Client: The target is small ribosomal subunit protein bS20 from Candidatus Uhrbacteria: MPNLKNAKKALKQSVARASRNKIVEANIDSMRRQFRKLLEAGKHEDASKLVRDLGKTLDKAVTKNVLKLNTAARIKSRTAIRLAKSMVK

The starting nanobody, numbered sequentially, is: QVQLQESGGGLVQAGGSLRLSCAASGSTERFDVMGWYRQAPGKLRELVAAIGSSRITEYADSVKGRFTISRDNAKNTVYLQMNSLKAEDTAVYYCNAVNFKRRPNSVYWGQGTQVTVSS

Predicted structure:
């Protein structure tokens, strides 16, 4: 049963990748929640720093195949529009 | 220095259409957000439409279905197609462009262009 040993190794590697991906996704979700809180508090300079940090985190996630390019682009655009609106008023 | 130049405003009858343009000069950098705001006499300035670099859009509820924002990244230009104009659309329309890529944030405004809708 030589293919059984290879299948068990492939499964362990797949589970490890899924766990790392969930950590990256959870970090992105946490940054998005923090961004909303900063906007609600009127802390525009802190929010703009977080937008830049989130952008870097999203780019790395795309490079590591954790997120699709279009998903990252949508998050960046929606975040940017919210910040721009808050800075006007 | 970055400057925003609006054009396309004017006087139009209710039900008519106008197309606003806003070209950015003095920068080759693609803006994260471009948009249009408007201010009527005695009112606060309000968002009309915004568009991100990936072309995701947002509209004020009062203009949804009538106005369309678009951008040409090669020309650093944003457009607002305004259809089915109403008297309540009368305002000065301001172009806005924003970057968050580097400190400090870059926020630019045009001079404004008057849109007057006669009933």
């Amino acid at each position: 049963m030589p293919n059984l040993k290879n299948a068990k190794k492939a499964l362990k590697q797949s589970v490890a990748r899924a766990s790392r991906n969930k950590i990256v996704e959870a970090n992105i979700d946490s940054m998005r929640r923090q961004f909303r809180k900063l906007l609600e508090a009127g802390k525009h300079e802190d929010a703009s720093k977080l937008v830049r940090d989130l952008g870097k985190t999203l780019d790395k996630a795309v490079t590591k195949n954790v997120l699709k390019l279009n998903t990252a682009a949508r998050i960046k655009s929606r975040t940017a529009i919210r910040l721009a609106k808050s800075m006007v008023k | 220095q970055v400057q925003l130049q609006e054009s396309g405003g004017g006087l139009v009858q209710a039900g008519g259409s106008l197309r606003l343009s806003c070209a950015a000069s003095g920068s080759t950098e693609r803006f994260d957000v471009m948009g249009w705001y408007r201010q009527a006499p005695g009112k606060l300035r309000e968002l009309v439409a915004a568009i991100g670099s990936s072309r995701i859009t947002e509209y004020a509820d009062s203009v949804k279905g009538r106005f369309t924002i678009s951008r040409d990244n090669a020309k650093n230009t944003v457009y607002l197609q305004m259809n089915s104009l109403k008297a309540e659309d009368t305002a000065v329309y301001y172009c806005n462009a924003v970057n968050f890529k580097r400190r400090p944030n870059s926020v630019y405004w045009g001079q404004g262009t008057q849109v007057t809708v006669s009933s």

Consultant: All structures and binding effects discussed here are computed, not measured.

Client: Trial 1 makes the binder swaps E58→T, F100→Y and R103→T. E58 packs on target I81 and salt-bridges K85, F100 rests on target V51, A80 and L83, and R103 lies near the like-charged R52. Is binding better or worse?

Consultant: Far worse, as predicted, with no reliable docked structure. Losing the salt bridge or adding a hydroxyl to a greasy patch could be responsible.

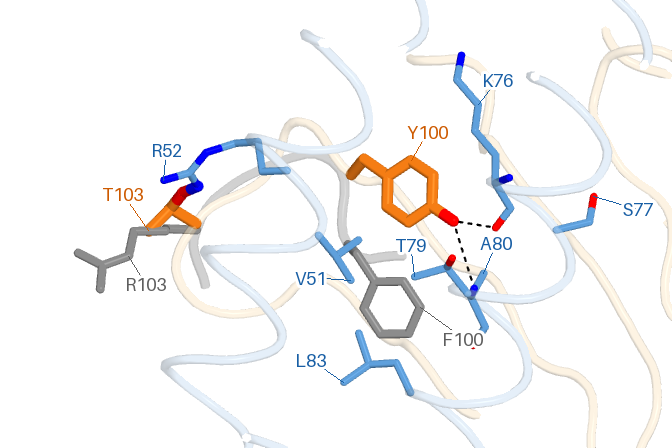
F100→Y and R103→T near target V51, R52, A80 and L83, with old side chains gray, new ones orange and target residues blue. Throughout, dashed lines are the polar contacts of just the one model drawn; only those that persist from model to model count as bonds in the text.

Client: Trial 2 is P104→G, N105→P and V107→Q in CDR3. P104 has no steady partner, N105 hydrogen-bonds to target S48 and touches M87, and V107 also touches M87. What happens to engagement?

Consultant: Probably stronger engagement, so this becomes the parent sequence. P105 lies against target H44, E45, S48 and M87, G104 grazes E45 and S48, and Q107 keeps M87. Moving the proline may fit the loop better to this helix.

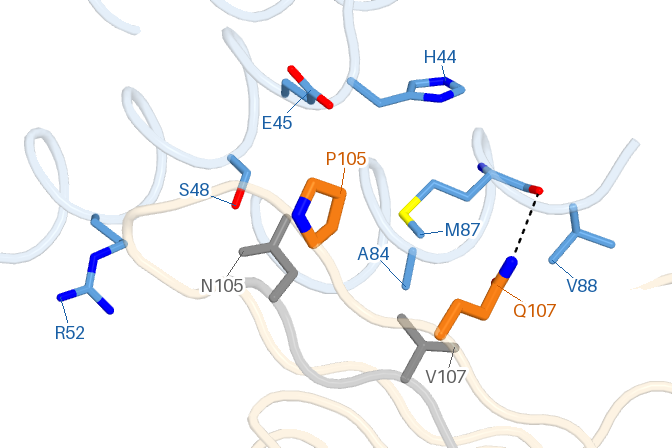
N105→P and V107→Q beside target H44, E45, S48 and M87.

Client: Trial 3 is E58→A, R102→W and P105→L. In the parent sequence, E58 packs on target I81, R102 brushes K49 and R52, and P105 has the contacts just described. How would you characterise the effect?

Consultant: Very unfavourable: predicted binding suffers, and no dependable pose emerges. Without one the cause is unclear, though removing proline may let the loop lose its shape.

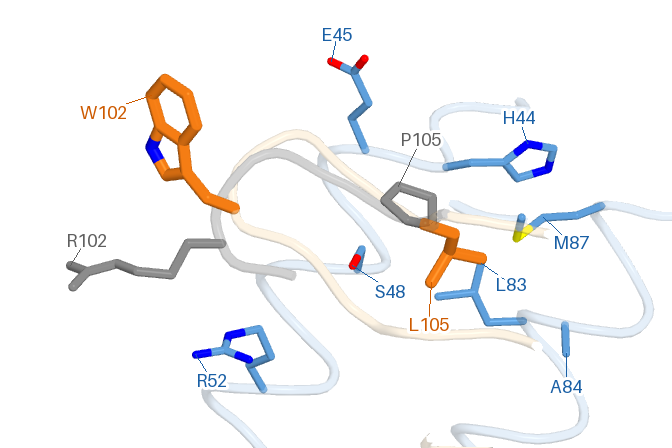
P105→L and R102→W laid onto the parent pose, near target H44, S48, R52 and M87.

Client: Trial 4 is S54→N, V98→K and F100→I. S54 grazes target S77, V98 sits on A84, and F100 contacts S48, V51, A80 and L83, with a backbone hydrogen bond to R52. What does this do to the interaction?

Consultant: It is predicted to loosen greatly, again without a trustworthy pose. A long, charged lysine against the target's small, nonpolar A84 is a plausible culprit, though it isn't tested alone.

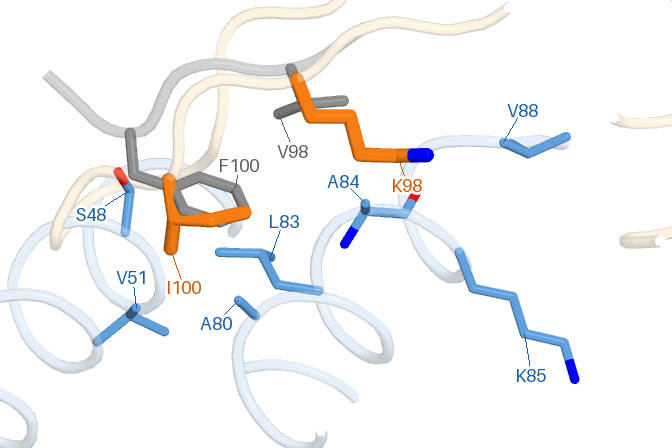
F100→I and V98→K laid onto the parent pose, near target V51, A80, L83 and A84.

Client: Trial 5 is V33→A, S54→Q, F100→W and R103→K. V33, in CDR1, covers target A80, I81 and A84, and R103 skims E45; S54 and F100 are as before. Can I order it without losing binding?

Consultant: No, predicted binding drops. A33 retains only I81, Q54 hydrogen-bonds to target N70, and K103 grazes R52. W100 keeps V51 but trades A80 and L83 for target L54, G55, K76 and T79. The pose shifts, and binder P105 leaves M87. Tryptophan may be too large for the original seat, and alanine too small for its own.

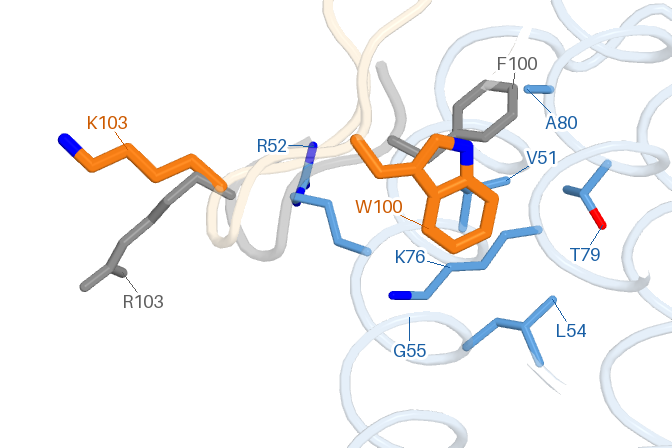
F100→W and R103→K, with the old binder laid onto the new pose, near target V51, R52, G55 and K76.

Client: Trial 6 is I56→Y and F100→I. I56, in CDR2, touches target A73 and S77, and F100 occupies the patch around V51, A80 and L83. How does this compare with the parent sequence?

Consultant: It is predicted to bind far better and becomes the parent sequence. Y56 spreads over target R74, S77 and R78, while I100 still packs on S48, V51, A80 and L83. Aromatic rings suit arginine side chains, and isoleucine may fit the patch more snugly; either could supply the gain. Trial 4's loss therefore probably comes from its other swaps.

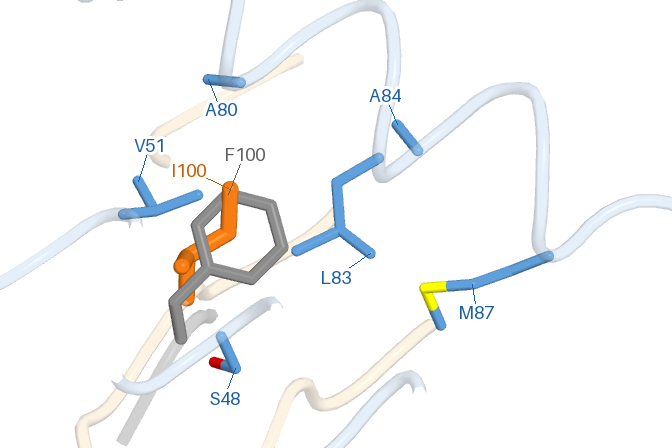
F100→I among target S48, V51, A80 and L83.

Client: Trial 7 is K101→Y, R102→Y, G104→K and Q107→E. K101's backbone bonds to target S48, and R102 packs on K49 and R52 while salt-bridging D53. G104 grazes E45 and S48, and Q107 rests on M87. Better or worse?

Consultant: Worse; predicted binding drops. Y101 reaches target V51, G55, K76 and A80, and Y102 hydrogen-bonds to D59 and K76. However, K104 finds no steady partner, E107 only skims M87, and binder V33, I100 and P105 each lose a contact. The tyrosines may pull the loop from its seat.

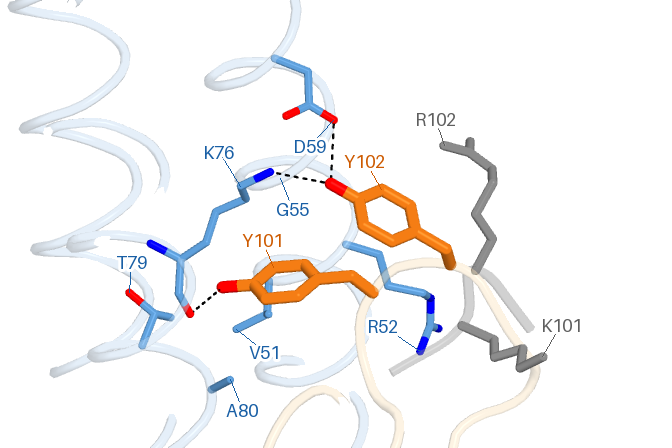
K101→Y and R102→Y, with the old binder laid onto the new pose, near target V51, G55, D59 and K76.

Client: Trial 8 is K101→G and R102→P, replacing the residues that bond to target S48 and D53. What do you predict for engagement?

Consultant: Probably weaker engagement. P102 and I100 pack on target R52, but the salt bridge is gone and G101 merely brushes S48 and R52. Glycine may leave the backbone too mobile to hold its hydrogen bond.

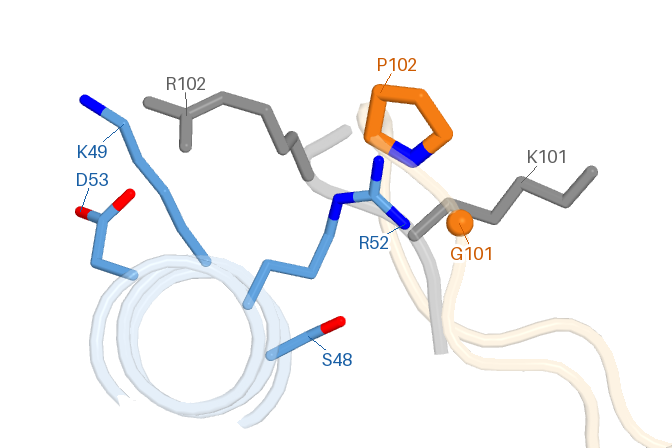
R102→P and K101→G near target S48, K49, R52 and D53.

Client: Trial 9 is E58→D, I100→L, R102→K and P105→R. E58 contacts target I81 and K85, I100 fills the nonpolar patch, R102 pairs with D53, and P105 lies on H44, S48 and M87. What is the effect?

Consultant: Strongly unfavourable for predicted binding. D58 keeps the K85 salt bridge but loses I81, L100 holds only A80 and L83, and neither K102 nor R105 has a steady contact. Binder K101 also loses its bond to S48. Preserving charge or greasiness seems insufficient when shape changes, although losing the proline may matter as much.

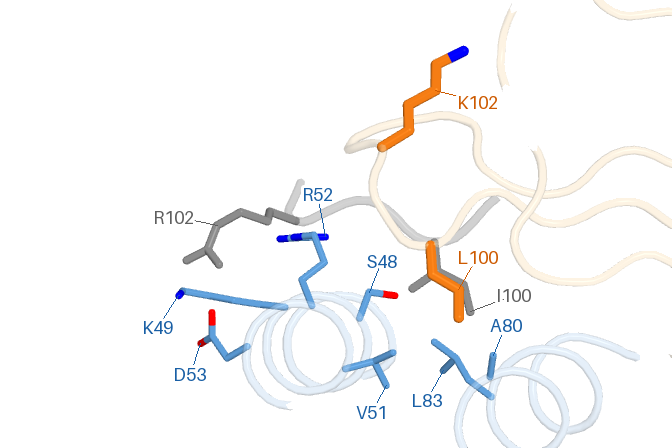
I100→L and R102→K near target V51, R52, D53, A80 and L83.

Client: Trial 10 is V33→L, S54→H and V98→I. Both valines touch target A84, V33 also covers A80 and I81, and S54 now hydrogen-bonds to S77 and the A73 backbone. What happens to the interaction?

Consultant: It loosens sharply in the prediction. L33 loses A84, I98 keeps it, and H54 exchanges its hydrogen bonds for packing on target L69 and A73. Larger side chains may crowd the close approach to this helix.

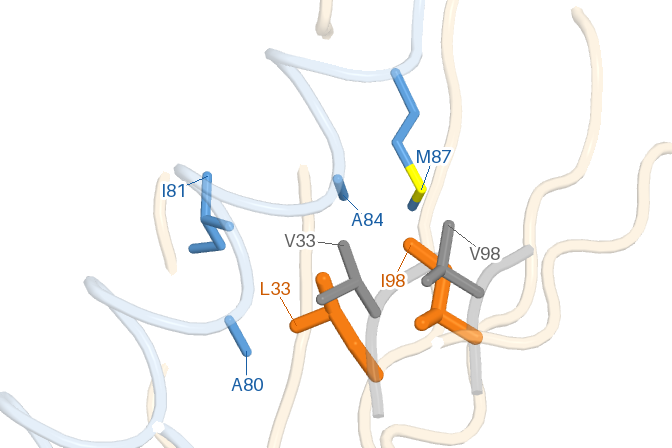
V33→L and V98→I facing target A80, I81 and A84.

Client: Trial 11 is S54→A, V98→S and G104→A. S54 bonds to target A73 and S77, V98 packs on A84, and G104 skims E45 and S48. Can I order this without worrying?

Consultant: No, binding is expected to fall steeply. A54 has no steady partner, S98 hardly reaches A84, and A104 only grazes E45. Despite new backbone bonds in CDR3, binder E58 loses its salt bridge and I100 leaves V51. Removing contacts at both 54 and 98 may unsettle the whole fit.

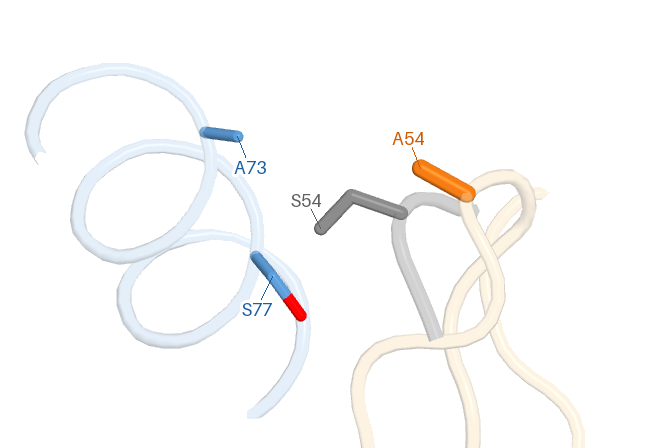
S54→A beside target A73 and S77.

Client: Trial 12 is G52→S, S54→L, N99→L and R102→P. G52 brushes target S77 and I81, S54 bonds to A73 and S77, N99 has no steady contact, and R102 pairs with D53 beside K49 and R52. How does it compare?

Consultant: It is predicted to bind better and becomes the parent sequence. Binder S52 now hydrogen-bonds to target S77, and binder L54 packs on target A73 and K76. P102 rests on R52, while L99 makes no steady contact. Serine 52 seems to take over the polar job, freeing 54 to pack. Since proline is tolerated here, K101→G looks the likelier problem in trial 8.

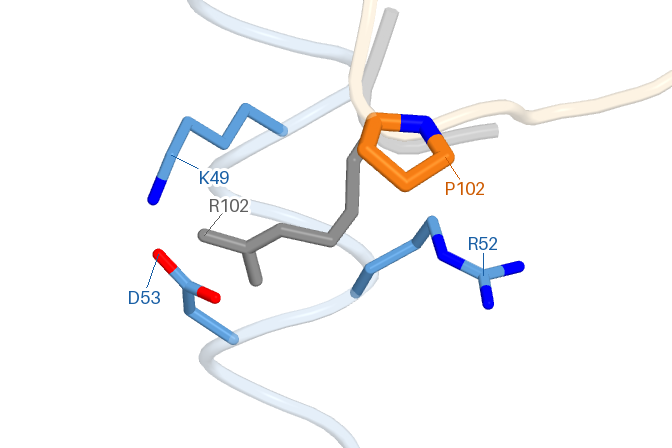
R102→P near target K49, R52 and D53.

Client: Trial 13 is V33→I, L54→I, E58→T and G104→N. V33 covers target A80, I81 and A84, L54 touches A73 and K76, E58 packs on I81 and salt-bridges K85, and G104 skims E45 and S48. Better or worse?

Consultant: Far worse, by prediction. I33 keeps its partners and N104 grazes S48, but I54 loses K76 and T58 loses K85. New salt bridges, from binder D32 to target R52 and binder R103 to target D46, don't compensate. Shorter reach at 54 and 58 may be the cost.

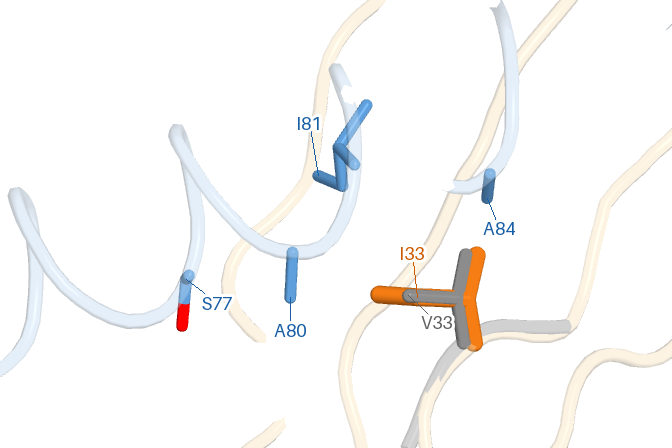
V33→I facing target A80, I81 and A84.

Client: Trial 14 is Y56→L, E58→Q, P102→A and G104→L. Y56 now lies on target A73, R74 and S77, E58 pairs with K85, P102 touches R52, and G104 skims E45. What follows for engagement?

Consultant: Probably weaker engagement. L56 keeps the same partners, A102 makes a backbone bond with target K49, and L104 packs on E45. Q58 holds I81 but loses K85. Glutamine is about glutamate's size, which points to the missing charge, though other swaps may contribute.

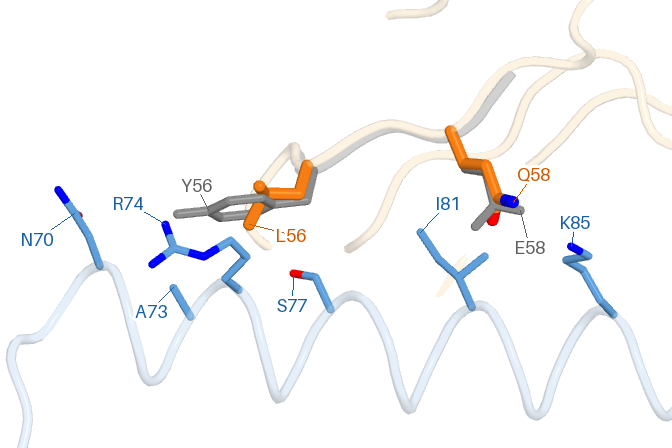
Y56→L and E58→Q near target A73, R74, S77, I81 and K85.

Client: Trial 15 is S52→P, L54→Q, Y56→R and E58→Y. These CDR2 residues bond to target S77, cover A73, R74 and K76, and hold I81 and K85. How would you characterise it?

Consultant: Unfavourable: predicted binding suffers. P52 packs on S77 and I81 without the hydrogen bond, Q54 keeps only K76, R56 only R74, and Y58 hardly reaches I81 or K85. Adding arginine and removing glutamate probably suits this positively charged helix poorly.

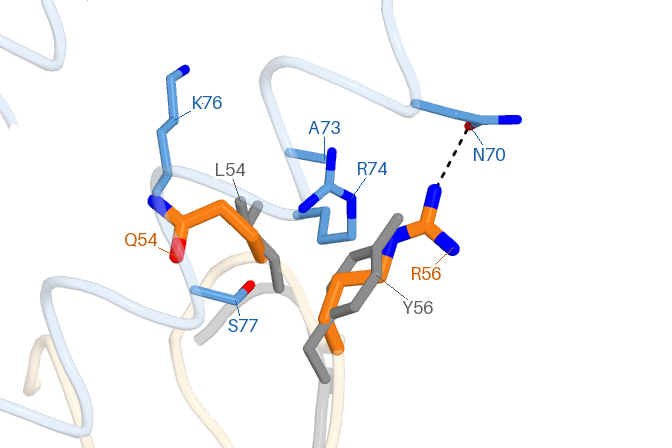
Y56→R and L54→Q near target A73, R74, K76 and S77.

Client: Trial 16 is F31→I, P102→R, R103→D and G104→R. F31 has no steady contact, P102 rests on target R52, and R103 and G104 both skim E45. What does this do to the interaction?

Consultant: Nothing notable; it is predicted to hold, and the parent sequence stays. R102 regains target D53 but sits near the like-charged K49 and K56, so those effects may cancel. R104 packs on E45, D103 grazes it, and I31 remains out of contact.

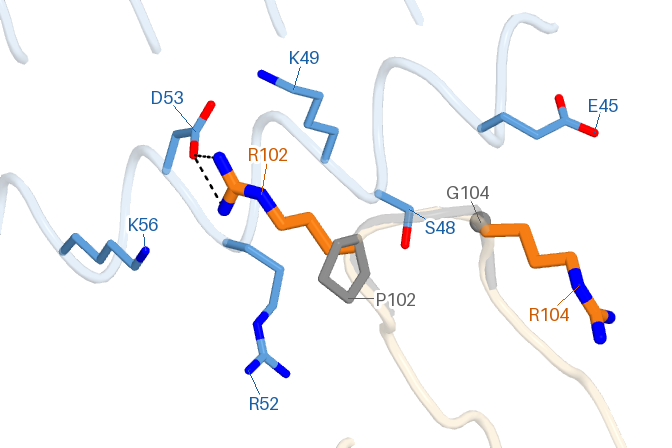
P102→R and G104→R near target E45, K49, D53 and K56.

Client: Trial 17 is Y56→D, E58→F, I100→Y and K101→Y. Y56 covers target A73, R74 and S77, E58 holds I81 and K85, I100 fills the patch around V51, and K101 bonds to S48. Can I order it without losing binding?

Consultant: No, a large drop is predicted. D56 bonds to target S77 and salt-bridges R78, while F58 touches K85 with no charge to pair. Y100 keeps V51, A80 and L83, and Y101 reaches G55 and K76. The pose shifts, taking binder V33 and V98 off A84 and binder A50 off I81. The bulky rings may displace this central packing.

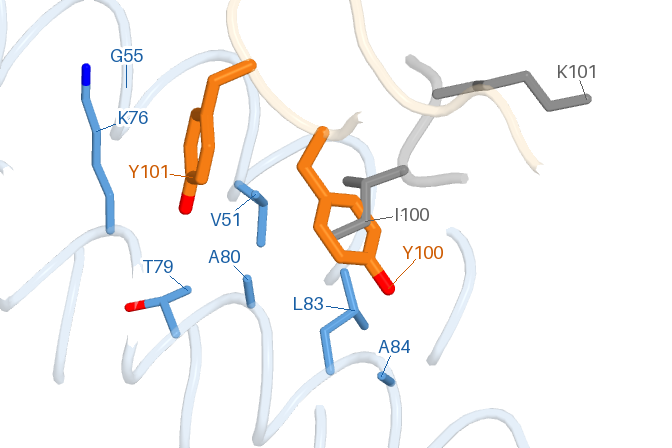
I100→Y and K101→Y near target V51, G55, K76, A80 and L83.

Client: Which design is best overall?

Consultant: The trial 12 design, which also carries the swaps from trials 2 and 6. It is predicted to bind far better than the start, with a confidently modelled interface: QVQLQESGGGLVQAGGSLRLSCAASGSTERFDVMGWYRQAPGKLRELVAAISSLRYTEYADSVKGRFTISRDNAKNTVYLQMNSLKAEDTAVYYCNAVLIKPRGPSQYWGQGTQVTVSS

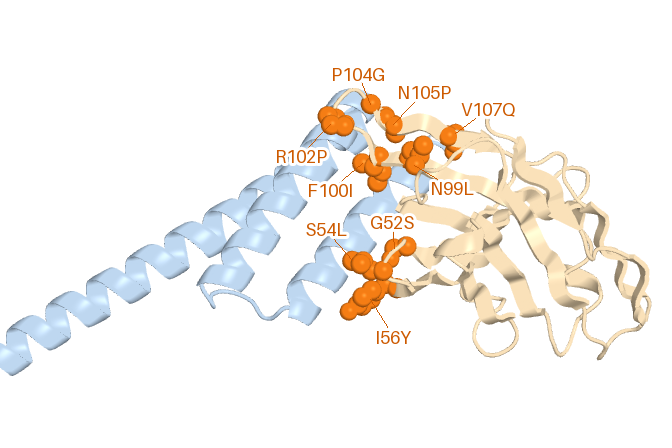
The final complex, with the target pale blue, the binder pale orange and side chains that differ from the start as orange spheres.

Client: What does this target want from a binder?

Consultant: The predictions favour compact nonpolar side chains at the centre: binder V33 and V98 against target A84, and I100 on target V51, A80 and L83. Framework Y37, L47 and W109 cover target K85 and V88.

In CDR2 they favour a small hydrogen-bonding residue at 52 for target S77, leucine at 54 alongside it, tyrosine at 56 against target R74, and glutamate at 58 to reach both I81 and K85. Every variant replacing E58 fares worse. In CDR3 they favour K101, whose backbone bonds to target S48, and proline at 105 against H44, S48 and M87, while 102 to 104 look more tolerant.

They argue against large rings at 100 and 101, polar residues at 98, resizing 33, and gaining peripheral contacts at the expense of central packing. Because the swaps come in groups, each single-position preference remains an inference.